Changing a minibinder against a DinB-like domain-containing protein

The target was a DinB-like domain-containing protein from Bacillales.

Target sequence: MKTTIFEELINIRAQTLGKLEGLTEELADRIPAGFRNNIRWHLGHIYFVTDYLALSQLNIPLHLPEGFTDRFVSGKSPLDTYPASLPNPTLPELKTLLTEQLDRIRKQYPMDRLNENVAAINTSTGLALVTPEQSLRYNLYHEGLHFGILSTYKRLLSQE

Starting binder sequence: QKLSAEELKAKVKARAEKYKKEMKKAGASPSMIEALGSFFQEFGKQVDPDADVDEVLEMLYREFLEMQQ

This is the structural model for those sequences.
């Protein structure tokens, strides 16, 4: 019996959500020594990149709360200066967003377009993602890497 | 002085190559060596360019090895 790509994405997301266990707002904001971001940033980044990779090439509107593009895209940091009025999600808000995201995407996802040629998304690894299938597969890899970073951050912060 | 983004990227790449060679000498599988490369490429973006980058990268290597056990 073959596992579908959405089943794989949902399984990895369950692992990410498991890392919220025991997490406080204070701990999510701490920046481990030697690094430039925090757990809150990585959770927002996972959410942003998943919506972007799944939906942008299909011209389906992203569901990004106010502030997500400003705060959680590659190159941004919690150390950057943001207007006081720009929302920064709480852990309950991130948990809700991350819990609901993949079911929302799956319900609207046009599976018959999975292998359609689309405008490329160029990855930092040099790979050009030119079908929605490639982009979903890359997101599986991408969330897995950030899950590893979350795990490492939790270990480092427990030792401080 | 703070490293530029390109200097940091180059330093991370050089360290990853060093650690790949060490892992190969220690008998690590090709898939584990490839995983180190991916881990360092993504994790390197999270490093503070003002930190002692070599020390941070050494610590990341130890964390990677521990995760594999």

All structures here were modeled, so every effect on binding should be read as a prediction rather than a measurement.

1. The modeled complex suggested that S38K/F39Y/D48W greatly loosened binding relative to the parent sequence, meaning the best design so far. Binder Ser38 had hydrogen-bonded to target Tyr141, Phe39 had grazed target Leu145 and Thr152, and Asp48 had lain against target Phe35. All three side chains grew, so crowding was plausible, but the variant could not be placed reliably and was discarded.

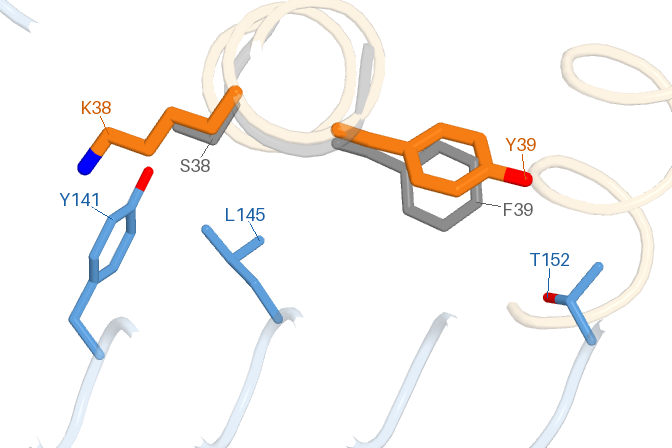
S38K and F39Y are overlaid on the parent pose near target Tyr141, Leu145 and Thr152, with old side chains gray, new ones orange and target residues blue. Only one of the repeated predictions is pictured each time, with dashes for its possible hydrogen bonds; the text follows the consensus of the predictions, so the two can differ.

2. For D48N/E66Y, the predicted result was a gain in binding. In the binder's loop, Asn48 kept the backbone hydrogen bond to target Gly34 and the contact with Phe35. In its third helix, Tyr66 traded a salt bridge with target Arg155 for packing against it, a pairing that suits an aromatic ring. Binder Gln41 also reached target Thr125. Both changes were carried forward.

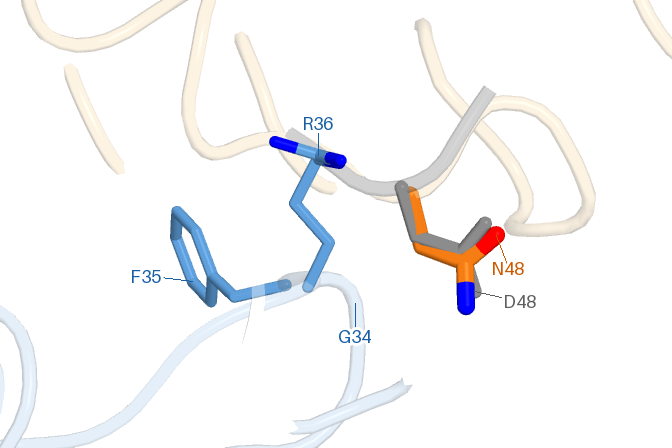
D48N is shown with target Gly34, Phe35 and Arg36.

3. The takeaway for F43M/L60W was that predicted binding deteriorated sharply. Phe43, in the binder's second helix, had nestled among target Phe35, Ile149, Thr152 and Tyr153, while binder Leu60 also touched Phe35. Tryptophan may have been too bulky there, but no dependable pose emerged to check this. The parent sequence stayed.

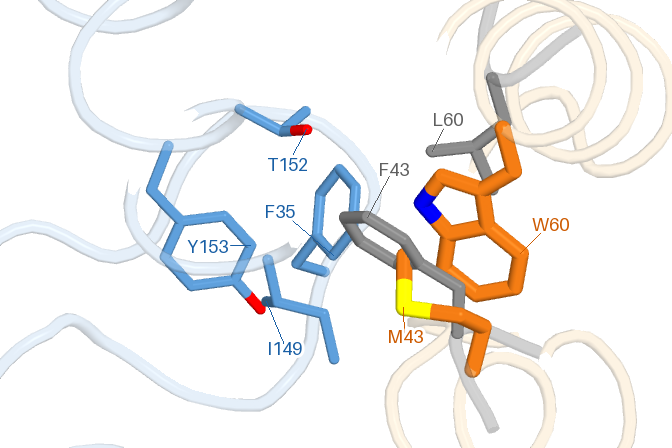
F43M and L60W are shown with target Phe35, Ile149, Thr152 and Tyr153.

4. For F39M/N48S, the computed binding verdict was strongly unfavorable. Binder Phe39 had only brushed target Leu145, and Asn48 had bonded to target Gly34 through its backbone, which serine could also do. Those contacts did not explain the loss, and the variant's position on the target was uncertain. Neither change was kept.

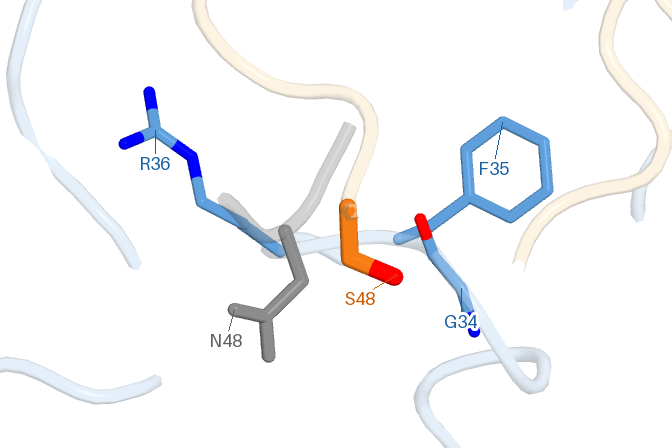
N48S is shown with target Gly34, Phe35 and Arg36.

5. Taken as a set, F43L/Q46N/M67Y appeared to disfavor binding heavily in the model. Binder Gln46 had hydrogen-bonded to target Asn37 and the Arg36 backbone while resting on His42 and Ile149. The variant shortened it, removed the Phe43 ring and enlarged Met67, which had skimmed target Gly148 and Thr152. With no trustworthy pose, the cause stayed unclear, and the set was dropped.

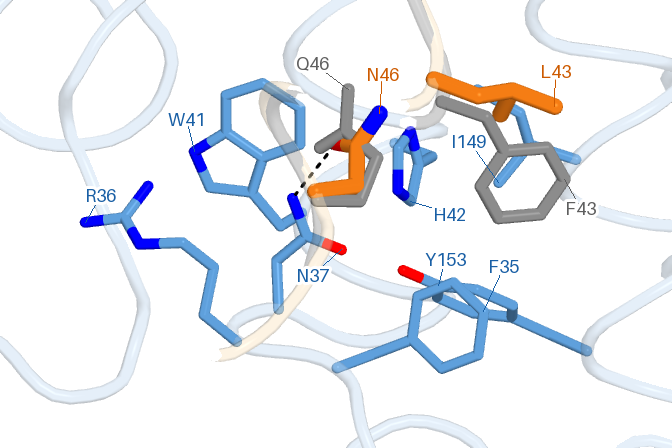
Q46N and F43L are shown with target Phe35, Arg36, Asn37, His42 and Ile149.

6. Modeling suggested that F43Y/E63Q loosened binding. Binder Tyr43 hydrogen-bonded to the backbone of target Gly148 and Ile149 but no longer packed against Phe35 or Tyr153. Binder Gln63 reached target Leu156 but had a hydrogen bond to Arg155 in place of a salt bridge. Elsewhere, the binder let go of target Tyr141 and Thr125. The new bonds apparently did not repay these losses, so the parent sequence stood.

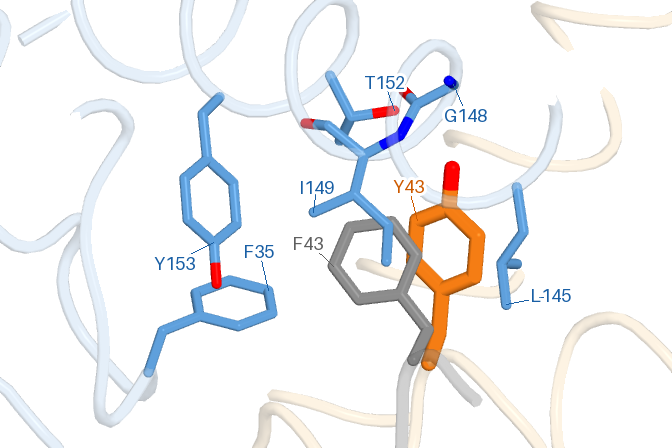
F43Y is shown with target Phe35, Gly148, Ile149, Thr152 and Tyr153.

7. When S38D/E42N/Q46L was examined, the result was a large loss of predicted binding. Binder Glu42 had lain along target Leu145 and hydrogen-bonded to His146, a reach that asparagine might lack. Leu46 could offer target Asn37 no side-chain hydrogen bond, and Asp38 added charge where serine had met target Tyr141. No reliable complex was available to test these explanations, and the variant was set aside.

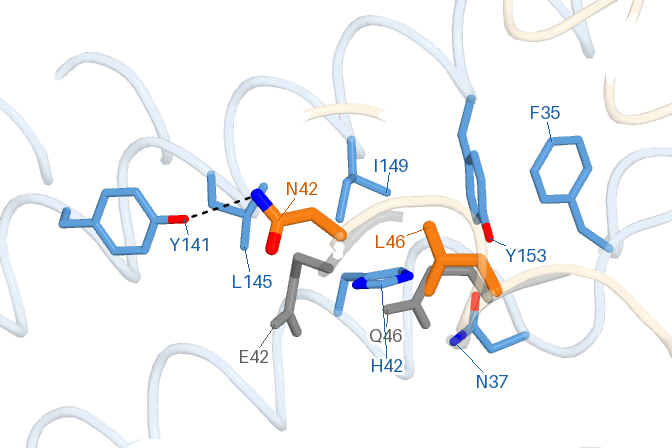
Q46L and E42N are shown with target Asn37, His42, Leu145 and Ile149.

8. For Q46R/L60Q/Y66F, the upshot was that computed binding fell steeply. The changes put a long, positive side chain where binder Gln46 had met target Arg36 and His42, made a contact with target Phe35 polar, and removed the hydroxyl from the ring beside target Arg155. The first two looked chemically awkward, though the pose was too uncertain to confirm it. None was retained.

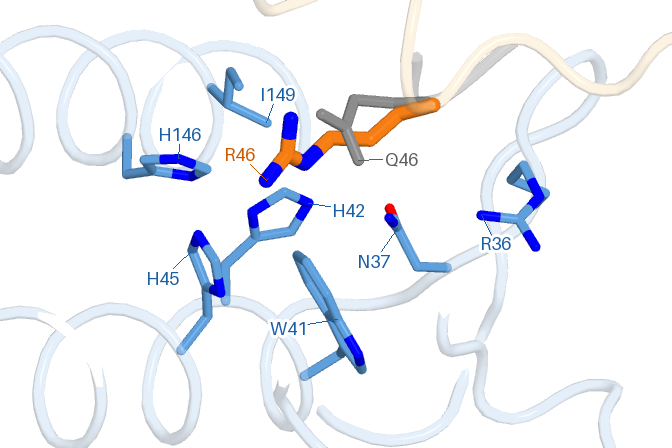
Q46R is overlaid on the parent pose near target Arg36, Asn37, His42 and Ile149.

9. Looking at F43A/Q46D, the predicted binding verdict was favorable. Binder Asp46 kept the bonds to target Asn37 and the Arg36 backbone and added one to His42, a natural partner for a carboxylate. Ala43 retained only target Ile149, and binder Val47 eased off Phe35. However, binder Phe39 now packed against target Gly148 and Ile149, and Lys45 bonded to Arg36 through the backbone. Smaller side chains may have let the helix settle closer. Both changes joined the parent sequence.

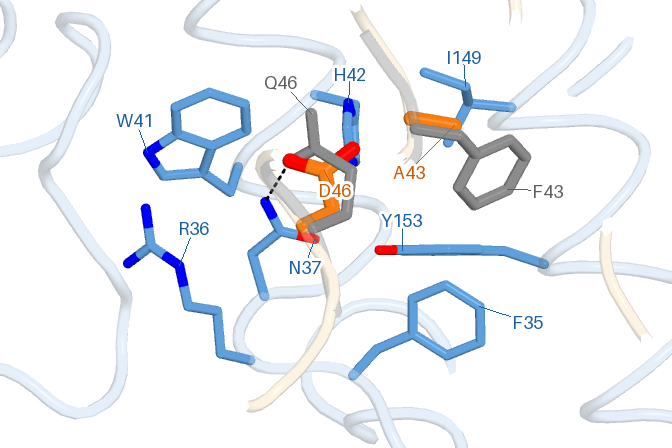
Q46D and F43A are shown with target Phe35, Arg36, Asn37, His42 and Ile149.

10. Taken together, S38G/M59L appeared to favor binding in the model. Binder Gly38 gave up the hydrogen bond to target Tyr141, and Leu59 kept its hydrophobic contact with target Leu156 but left Phe35. The bond from binder Lys45 to target Arg36 also disappeared. The contacts did not explain the gain, though they suggested that the Tyr141 bond was dispensable. The pair was carried forward.

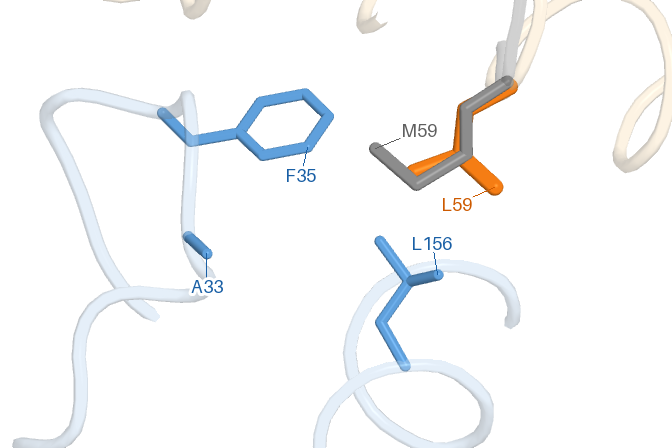
M59L is shown with target Ala33, Phe35 and Leu156.

11. The modeled complex indicated that F39L/Q41H loosened binding considerably. Binder His41 added a hydrogen bond and packing at target Ser124, and Asn48 moved against target Gly34. Binder Leu39, however, only grazed target Leu145 and Ile149, whereas phenylalanine had sat on Gly148 and Ile149. Glycine leaves a flat patch on a helix, which a ring may cover better than leucine. The parent sequence was kept.

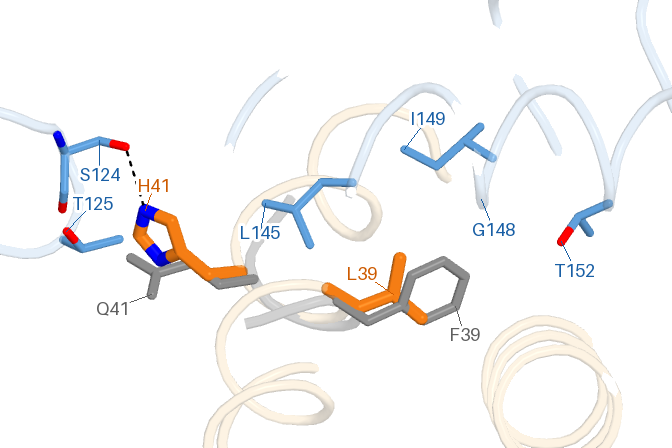
F39L and Q41H are shown with target Ser124, Thr125, Gly148 and Ile149.

12. For E42Q/N48F/E63A, the computed result was a major loss of binding. Binder position 42 lost its charge beside target His146, Ala63 could not form the salt bridge to target Arg155, and Phe48 brought bulk to the loop beside target Phe35. Any of these might have mattered, and no convincing pose was found. The changes were discarded.

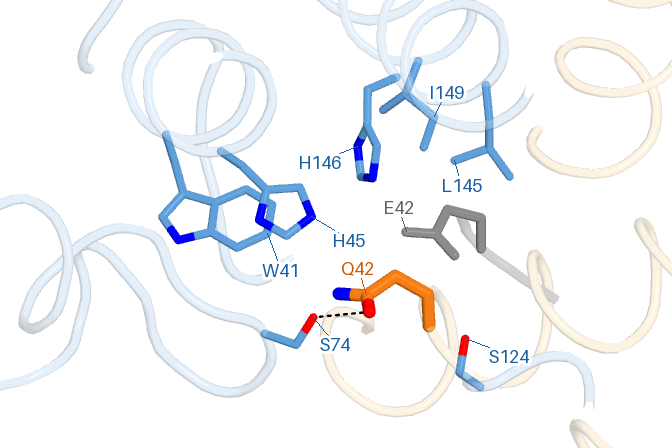
E42Q is shown with target His45, Leu145, His146 and Ile149.

13. The takeaway for Q41L/D50A/L60I was that predicted binding improved. Binder Leu41 gave up the contacts with target Ser124 and Thr125, and loop position 50 had no lasting target contact before or after. Ile60 preserved the hydrophobic contact with target Phe35, while binder Glu42 gained packing against target Ile149. A subtle repositioning may have helped, but the contacts offered little explanation. All three changes were adopted.

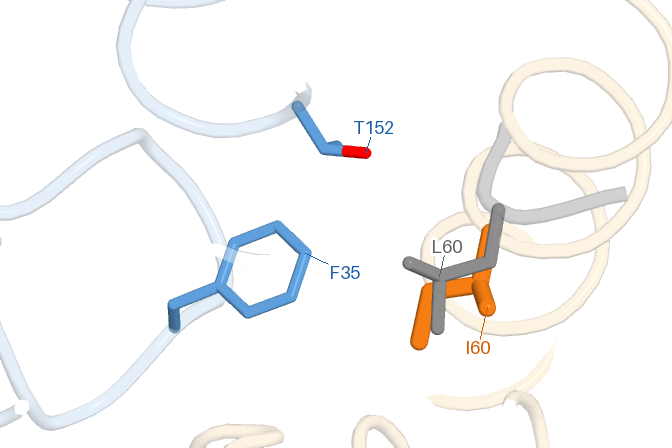
L60I is shown with target Phe35 and Thr152.

14. For E42T/V47L/V56I, the modeled binding verdict was very unfavorable. Binder Thr42 still touched target His146 and Ile149 but lost the His146 hydrogen bond and the packing on Leu145. Leu47 and Ile56 met target Gly34 and Phe35 much as the valines had, while binder Glu63 slipped off target Leu156. Shortening position 42 was the likeliest cause, though it was not isolated. The parent sequence remained.

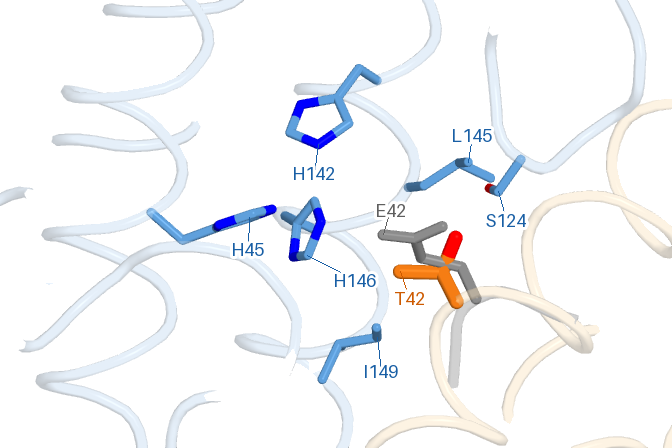
E42T is shown with target Leu145, His146 and Ile149.

15. Taken as a pair, N48D/M67L appeared roughly binding-neutral in the prediction. Binder Asp48 kept the backbone bond to target Gly34 and widened its packing from Phe35 to include Gly34 and Arg36. Leu67 covered target Gly148 as methionine had. The neutral return to aspartate hinted that Tyr66 had contributed more in step 2, although the surrounding sequence now differed. Neither change was carried forward.

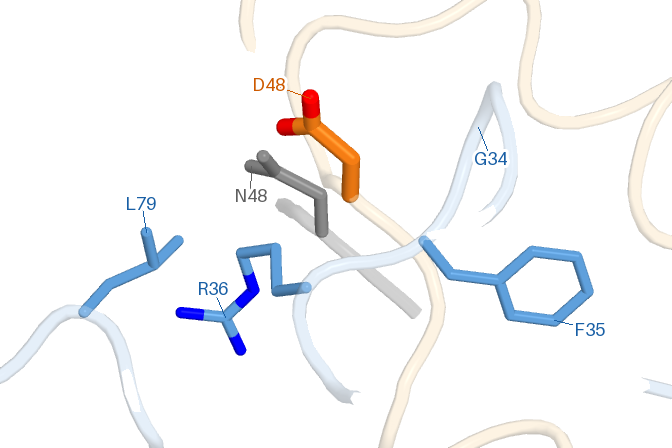
N48D is shown with target Gly34, Phe35 and Arg36.

16. The model suggested that F39I/E42N/I60K greatly loosened binding. The binder lost its ring over target Gly148 and Ile149, its long acidic side chain at His146, and a hydrophobic partner for Phe35, where it now carried a charge. With no credible pose, the damage could not be apportioned, and the variant was dropped.

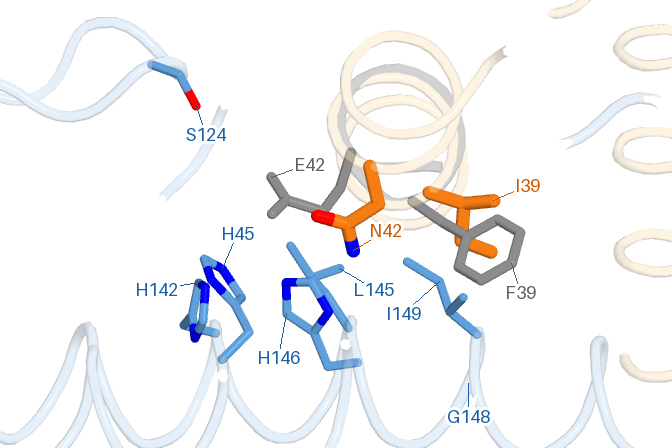
E42N and F39I are overlaid on the parent pose near target Leu145, His146, Gly148 and Ile149.

17. When N48K/Y66N was examined, the result was a steep drop in predicted binding. Binder Lys48 kept the backbone bond to target Gly34 and touched Gly34, Phe35 and Arg36, as Asp48 had in step 15. Asn66 scarcely reached target Arg155, and binder Glu63 also stopped packing there. Poorer coverage of Arg155 was a plausible cause, as was repulsion between Lys48 and target Arg36. The parent sequence stood.

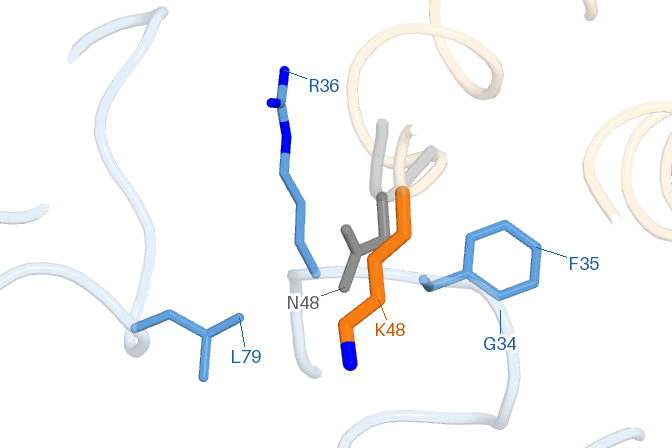
N48K is shown with target Gly34, Phe35 and Arg36.

18. For F39M/K45R, the conclusion was that computed binding deteriorated severely. Binder Met39 left target Gly148 and Ile149 for Leu145 and a backbone hydrogen bond with Tyr141. Arg45 exchanged the bond to target Ser124 for a backbone bond with Arg36, and binder Glu63 lost its packing on target Arg155. The shifts suggested a less snugly seated helix, and neither change was kept.

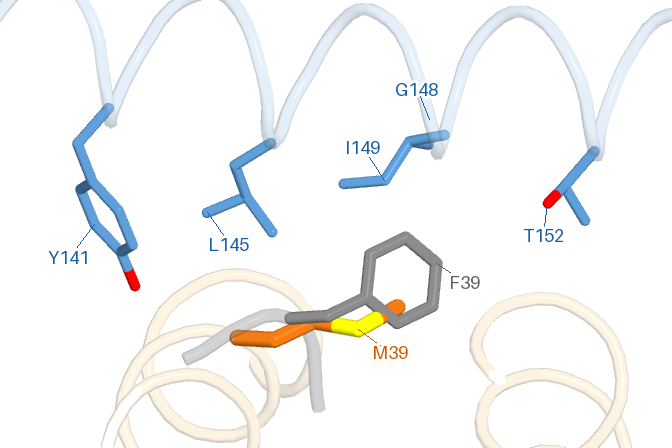
F39M is shown with target Tyr141, Leu145, Gly148 and Ile149.

The best design came from step 13 and carried S38G/Q41L/F43A/Q46D/D48N/D50A/M59L/L60I/E66Y. It was predicted to bind far better than the start, with a confidently modeled interface.

Final binder sequence: QKLSAEELKAKVKARAEKYKKEMKKAGASPSMIEALGGFFLEAGKDVNPAADVDEVLELIYREFLYMQQ

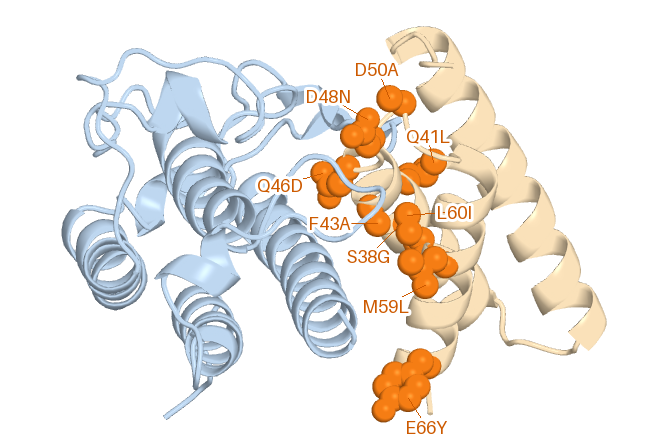
The final complex is shown with the target pale blue, the binder pale orange and side chains that differ from the start as orange spheres.

Because changes always came in groups, the preferences at single positions were inferences. In the binder's second helix, the predictions favored an aromatic Phe39 over target Gly148 and Ile149, and a long, acidic Glu42 reaching Leu145 and His146. Every variant that replaced either had much weaker predicted binding. They also favored a small Ala43 against target Ile149 together with a short, acidic Asp46 bonded to Asn37 and His42, while binder Lys45 bonded to target Ser124.

In the binder's loop, asparagine or aspartate suited position 48, whose backbone bonded to target Gly34. In the third helix, the predictions favored medium-sized hydrophobic side chains: Val56 and Ile60 on target Phe35, Leu59 on Leu156, and methionine or leucine at 67 on Gly148. Target Arg155 was best served by an acidic Glu63 and an aromatic Tyr66.

The predictions argued against bulky or polar residues at binder position 60, large or positive ones at 48, arginine or leucine at 46, and loss of the charge at 63. They did not reward extra hydrogen bonds that came at the cost of packing on the target's helical surface around Ile149.